Biochemist: The target is an acyl carrier protein from Actinomycetes: MSETTAAPSKEDVVEMISGYRAQVSKADTEDLDSLELAWLLHQAEQRYGVELDLDDADLSRMHTVAGAAQVLADLVGGRGDG

The starting minibinder is: NSNKSYSEVAAEVFELMEELVEEAKKEGIPVDDKVIEKIIDAVLDKAKEKNELMYKMFKKDKESLKKYIKELAQ

Computed backbone of the complex, before any changes:
């Protein structure tokens, strides 16, 4: 690891949704509601410059900050790199 | 276009809720449960037209939509 590679992390997910949470005065929680997820997907497409190709299984994993970070890491870093 | 990205659909959904709440306020219409249900229906219609996965997500969690609309109405 010769330099930092910006794979999406839990911290990146929290950062991306922080604007929404501040707007609605919501505490930082692990659970993501549907609007937080929508906001996150918007932020992620802007940040990483790609259209995210999600399916039902991906969305079902994104109900938590940790799950969302994992899904984004898989999509941004390439599928199947478990 | 039927193949809108998740980011475009998300922005449109947020804008729609904000616009409908603002219009109700301008008309002197209280944003009560009846108005909120109409706004949710409009959001679901837009999502269904634009992105099936977003539609399914919102349909399963109308409560988050209701909470946001109430925050906008304050």
């Amino acid at each position: 690891m010769s330099e930092t590679t910006a794979a999406p992390s839990k911290e990146d997910v929290v950062e991306m949704i922080s604007g929404y949470r501040a707007q609605v005065s919501k505490a930082d929680t692990e659970d993501l509601d549907s609007l937080e997820l929508a906001w996150l997907l918007h932020q992620a497409e802007q940040r990483y410059g790609v259209e995210l190709d999600l399916d039902d299984a991906d969305l079902s994993r994104m109900h938590t900050v940790a799950g969302a970070a994992q899904v984004l890491a898989d999509l941004v870093g390439g599928r199947g790199d478990g | 276009n039927s193949n809108k990205s998740y980011s475009e659909v998300a922005a449109e959904v947020f804008e729609l809720m904000e616009e409908l709440v603002e219009e109700a306020k301008k008309e002197g219409i209280p944003v009560d449960d009846k108005v909120i249900e109409k706004i949710i229906d409009a959001v679901l219609d837009k999502a269904k037209e634009k992105n099936e996965l977003m539609y399914k997500m919102f349909k399963k969690d109308k409560e988050s939509l209701k909470k946001y609309i109430k925050e906008l109405a304050q």

Structural biologist: All structures and binding effects here are predictions from modelled interfaces, not measurements.

Biochemist: What does S7H/Y68V do to the binder?

Structural biologist: S7 hydrogen-bonds to target H42 and E45, while Y68 rests against target Y20, V24 and L35. The mutant is predicted to be strongly deleterious. It has no reliable pose, so crowding by histidine and lost aromatic packing are only guesses.

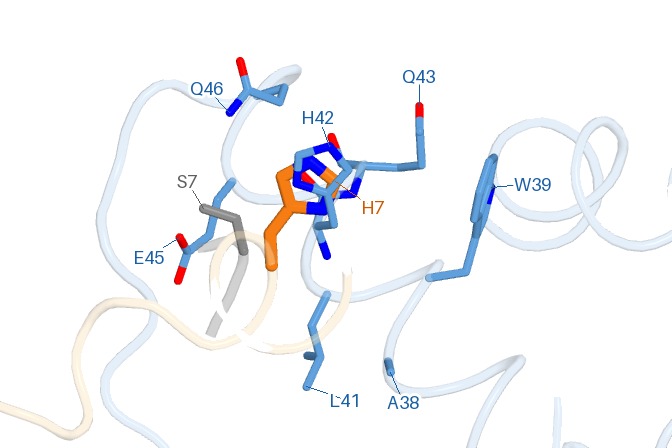
S7H overlaid on the earlier pose near target H42 and E45, with the old side chain gray, the new orange and target residues blue. The close-ups each come from a single predicted structure, whose polar contacts are dashed; the text counts only contacts that most of the models share.

Biochemist: And A11G/E71A?

Structural biologist: A11 has no stable contact, and E71 grazes target V24. The modelled interface improves, making this the baseline. G11 brushes target H42, while A71 packs against target Q23 and V24 and hydrogen-bonds to Q23 through its backbone. Smaller residues may allow a closer fit.

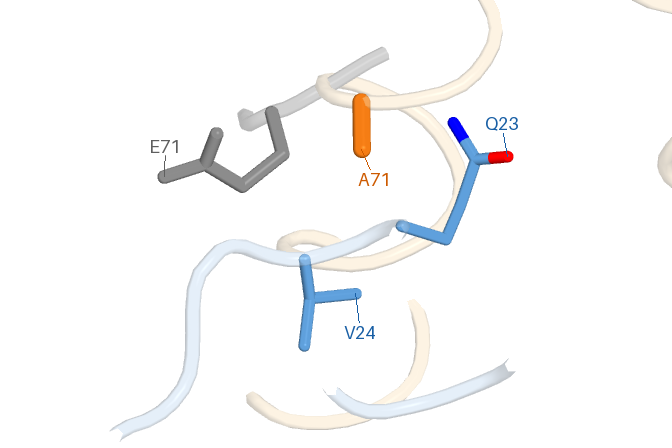
E71A beside target Q23 and V24.

Biochemist: What about F58L/A71K?

Structural biologist: F58 covers target S34, L35 and A38, and A71 meets target Q23 and V24. This pair is predicted to be deleterious. L58 loses A38, and K71 trades the Q23 hydrogen bond for one to target S25. Either change could matter.

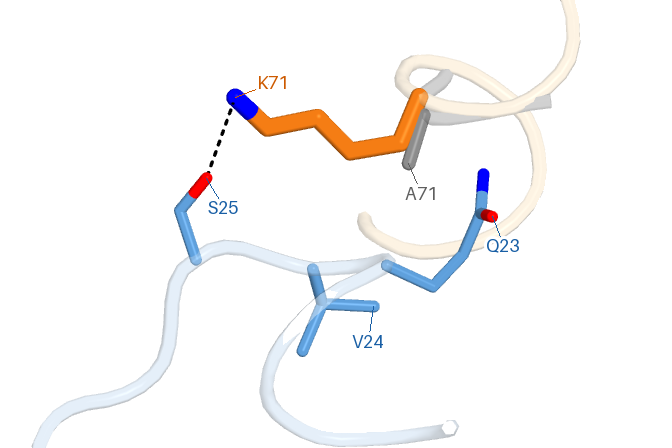
A71K beside target Q23, V24 and S25.

Biochemist: How does G11L/V13L fare?

Structural biologist: These first-helix residues only skim target H42 and L35, respectively. The modelled interface deteriorates. L11 packs against H42 and L13 finds no steady partner. Binder S5, Y6 and S7 lose contacts, suggesting that the bulk shifts the helix.

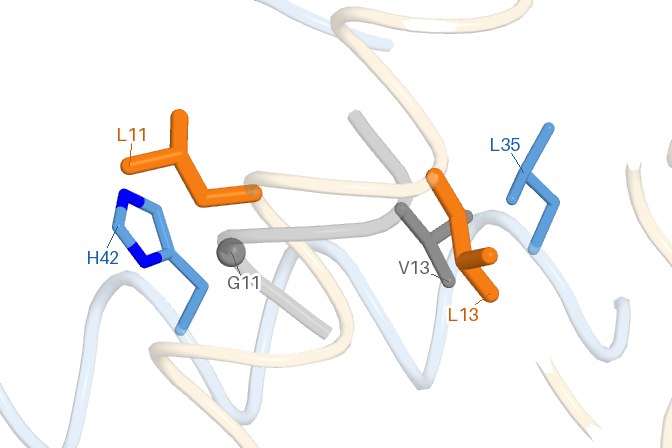
G11L/V13L with target L35 and H42.

Biochemist: And L53E/D61A?

Structural biologist: L53 lies against target D55, D56 and L59, while loop residue D61 hydrogen-bonds to target S34. The predicted effect is severely deleterious. A61 loses those bonds and E53 puts negative charge near target D56, both plausible costs.

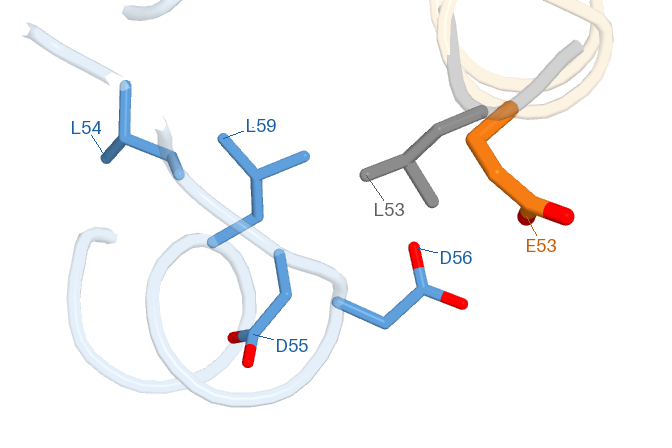
L53E near target D55, D56 and L59.

Biochemist: What happens with Y6I/E8R?

Structural biologist: Y6 contacts target A38, L41, L54 and L59, and E8 sits near the similarly charged target E51. The mutant is predicted to be beneficial and becomes the baseline. I6 keeps the three leucines and adds a backbone hydrogen bond to target L52. R8 forms salt bridges with target E45 and E51, probably turning repulsion into attraction, though neither edit is isolated.

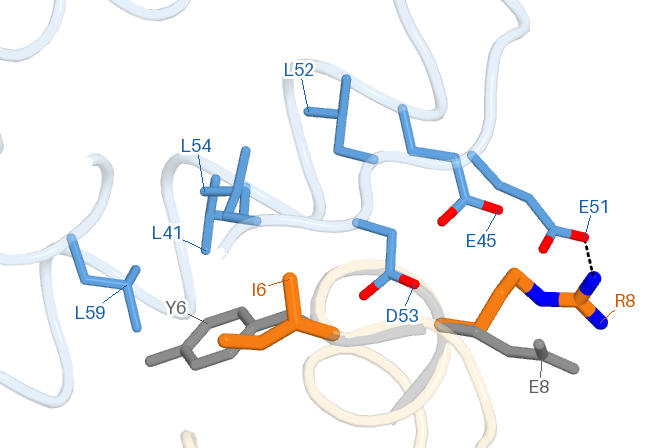
Y6I/E8R with target L41, E45, E51, L52 and L54.

Biochemist: And G11T/F14D?

Structural biologist: G11 lightly touches target H42, while F14 lies across target L35, A38 and W39. The modelled interface deteriorates sharply. T11 still just brushes H42, and D14 retains only a glancing contact with W39. A short, charged side chain probably suits this hydrophobic patch poorly.

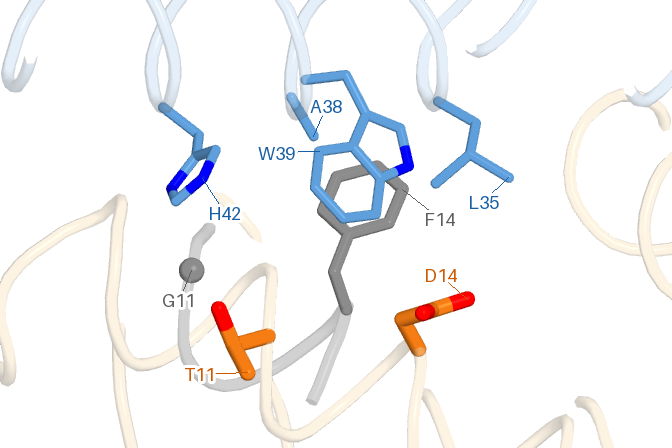
G11T/F14D with target L35, A38, W39 and H42.

Biochemist: What about L53E/K56H?

Structural biologist: L53 touches target D55, D56 and L59, and K56 has no steady partner in this baseline. The prediction is neutral, so the baseline stays. H56 is also unengaged, and E53 keeps D55 and L59 despite the nearby acidic D56. This tolerance points toward D61A as the main cost in L53E/D61A.

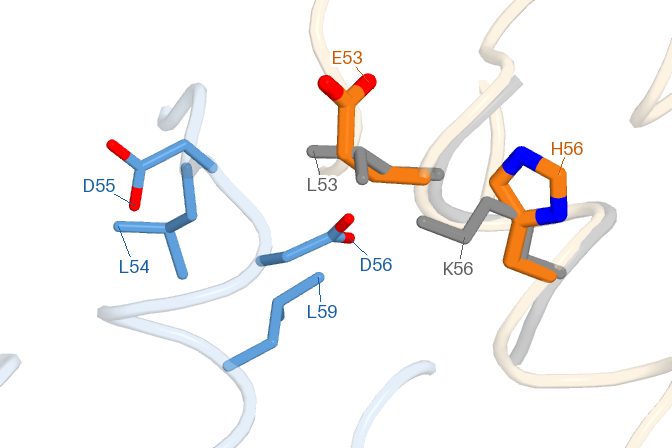
L53E/K56H near target D55, D56 and L59.

Biochemist: And E22S/S64A?

Structural biologist: E22 makes no lasting contact. S64, in the fourth helix, touches target D33 and L35 and hydrogen-bonds to the L35 backbone. The mutant is predicted to be deleterious. S22 remains unengaged and A64 keeps only D33, so the missing hydroxyl is the likelier cause.

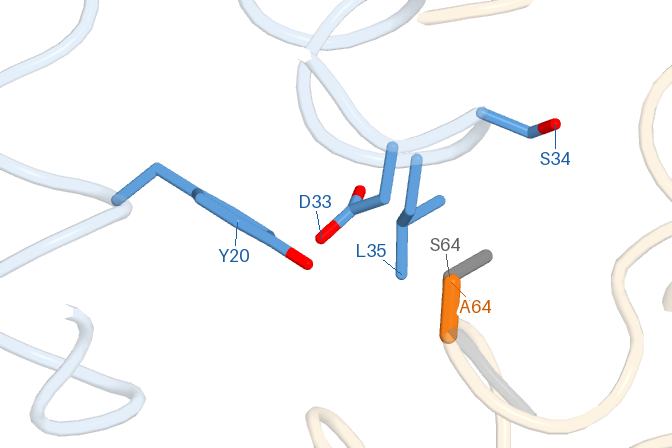
S64A beside target D33, S34 and L35.

Biochemist: How about V13F/F58W?

Structural biologist: V13 grazes target L35, and F58 contacts target S34, L35 and A38. The modelled interface deteriorates greatly. F13 has no stable contact, while W58 keeps its partners and adds a hydrogen bond to S34. Binder I6 and S7 lose backbone bonds to target L52, perhaps because the larger rings disturb the fit.

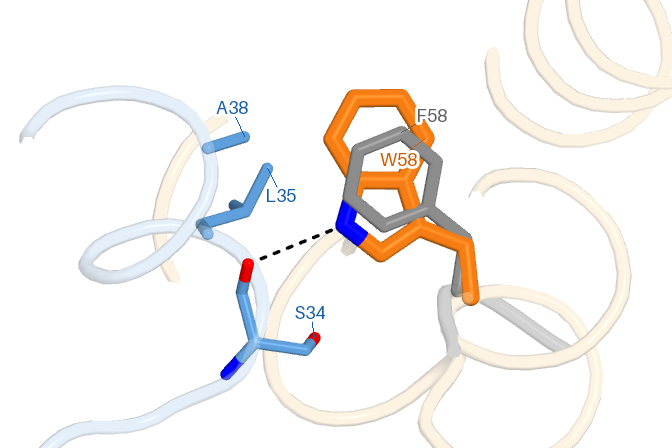
F58W against target S34, L35 and A38.

Biochemist: And L53E/D61R?

Structural biologist: L53 meets target D55, D56 and L59, and D61 bonds to both the side chain and backbone of target S34. This is predicted to be highly deleterious. E53 packs only against L59, and R61 touches target D33 and S34 without hydrogen bonds. Those bonds seem to matter more than complementing the charge of D33.

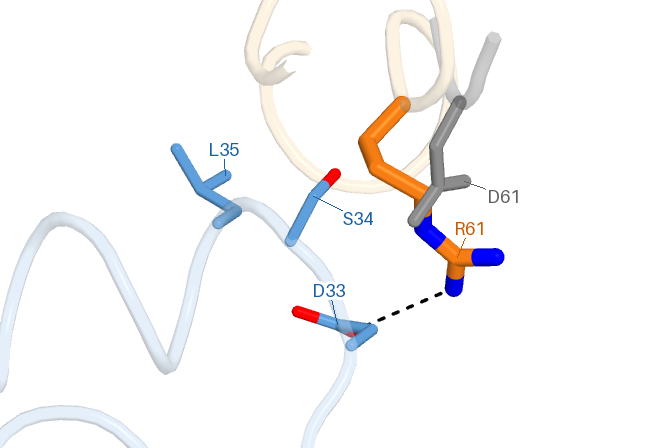
D61R beside target D33, S34 and L35.

Biochemist: What does A10N/S64W do?

Structural biologist: A10 sits against target A38, and S64 against target D33 and L35. The modelled interface deteriorates markedly. N10 gains a hydrogen bond to the A38 backbone, but W64 loses both packing and bonding to L35. Either site may be too tight for a larger residue.

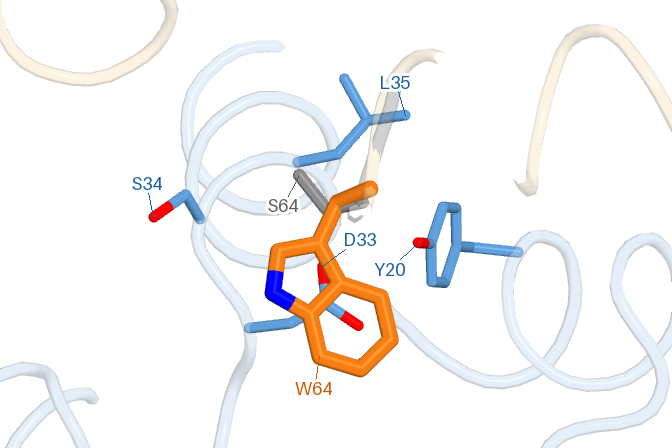
S64W near target D33, S34 and L35.

Biochemist: And S5F/M57Y?

Structural biologist: S5 hydrogen-bonds to target E51 and touches target D53, while M57 contacts target S34 and L37. The pair is predicted to be neutral and is not kept. F5 exchanges its bond for packing along target E51 to D53. Y57 leaves L37 but reaches target D56, L59 and H63. Gains and losses may cancel.

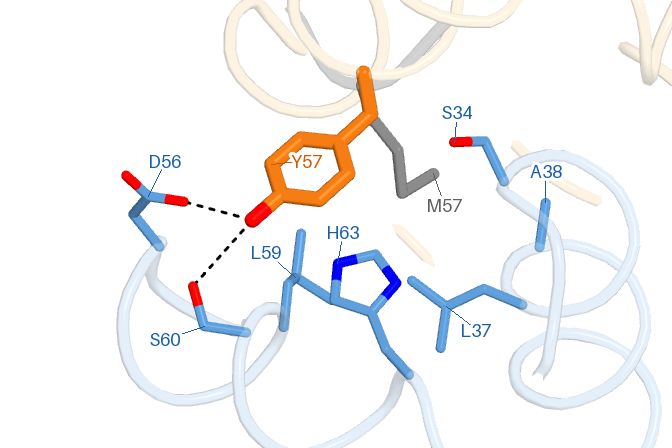
M57Y among target S34, L37, D56, L59 and H63.

Biochemist: What about K56R/F58L?

Structural biologist: In the third helix, K56 lacks a steady contact and F58 covers target S34, L35 and A38. The modelled interface improves, giving a new baseline. R56 forms a salt bridge with target D56. L58 gives up A38, which binder M54 and M57 now contact. Since F58L also appears in a deleterious pair, the salt bridge is a plausible, unproven explanation.

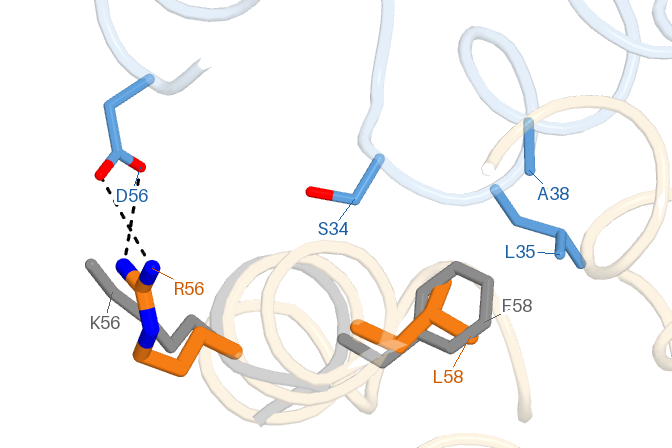
K56R/F58L with target S34, L35, A38 and D56.

Biochemist: And A10I/S64D?

Structural biologist: A10 touches target A38, and S64 bonds to the target L35 backbone beside D33. The prediction is strongly deleterious. I10 adds target L41 and H42, and D64 bonds to target S34 instead, bringing its charge near D33. Binder I6 and S7 lose their backbone bonds to target L52. Crowding and repulsion could both contribute.

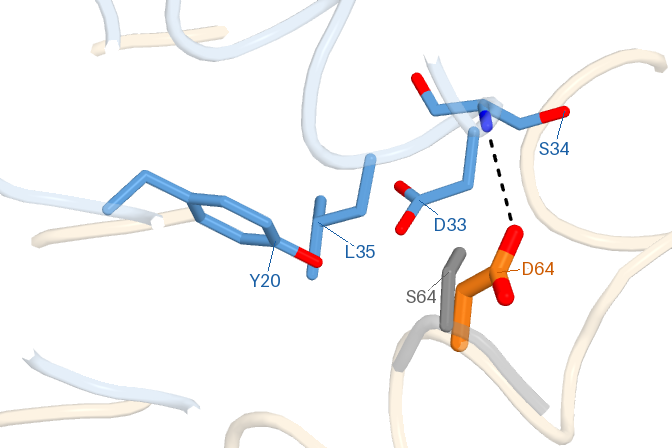
S64D beside target D33, S34 and L35.

Biochemist: How does S7A/R56S fare?

Structural biologist: S7 hydrogen-bonds to target E45 and L52, and R56 pairs with target D56. The modelled interface deteriorates. A7 touches target L41 and E45 without those bonds, S56 has no stable partner, and binder R8 loses its E45 salt bridge. The thinner polar network probably explains it.

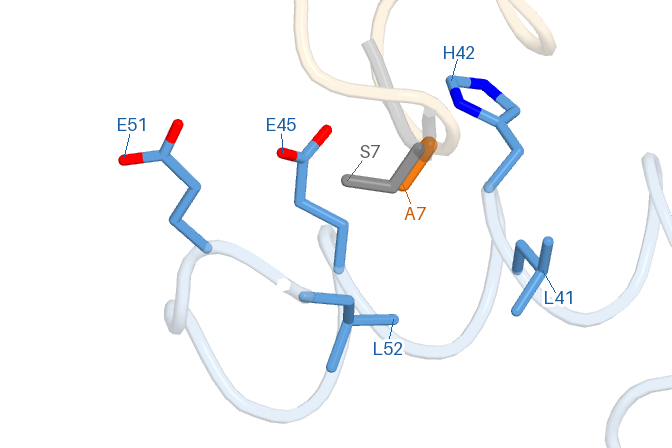
S7A near target L41, E45 and L52.

Biochemist: Which design is best overall?

Structural biologist: The one carrying Y6I/E8R/A11G/K56R/F58L/E71A, whose interface is confidently modelled and predicted to be far better than the starting one: NSNKSISRVAGEVFELMEELVEEAKKEGIPVDDKVIEKIIDAVLDKAKEKNELMYRMLKKDKESLKKYIKALAQ

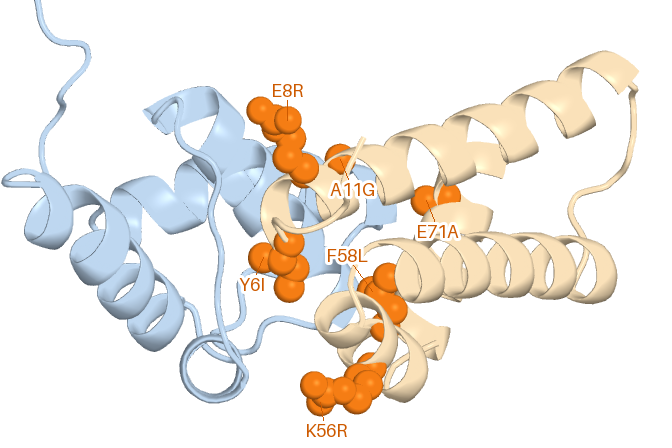
The final complex, with the target pale blue, the binder pale orange and side chains that differ from the start as orange spheres.

Biochemist: What does this target want from a binder?

Structural biologist: The predictions favor a hydrophobic center, with binder I6 against target L41 and L54, and binder F14, M17, M57, L58, L65 and Y68 over the patch around target L35, A38 and W39. At the edges, they favor arginines at binder positions 8 and 56, facing target E45, E51 and D56. Short polar side chains supply hydrogen bonds: binder S7 to target E45 and L52, binder D61 to target S34, and binder S64 to target L35.

Although paired edits leave individual effects uncertain, the predictions also favor small residues at binder positions 10, 11 and 71. They argue against replacing those short polar side chains, putting an acid at 14, or enlarging 13 and 58 together.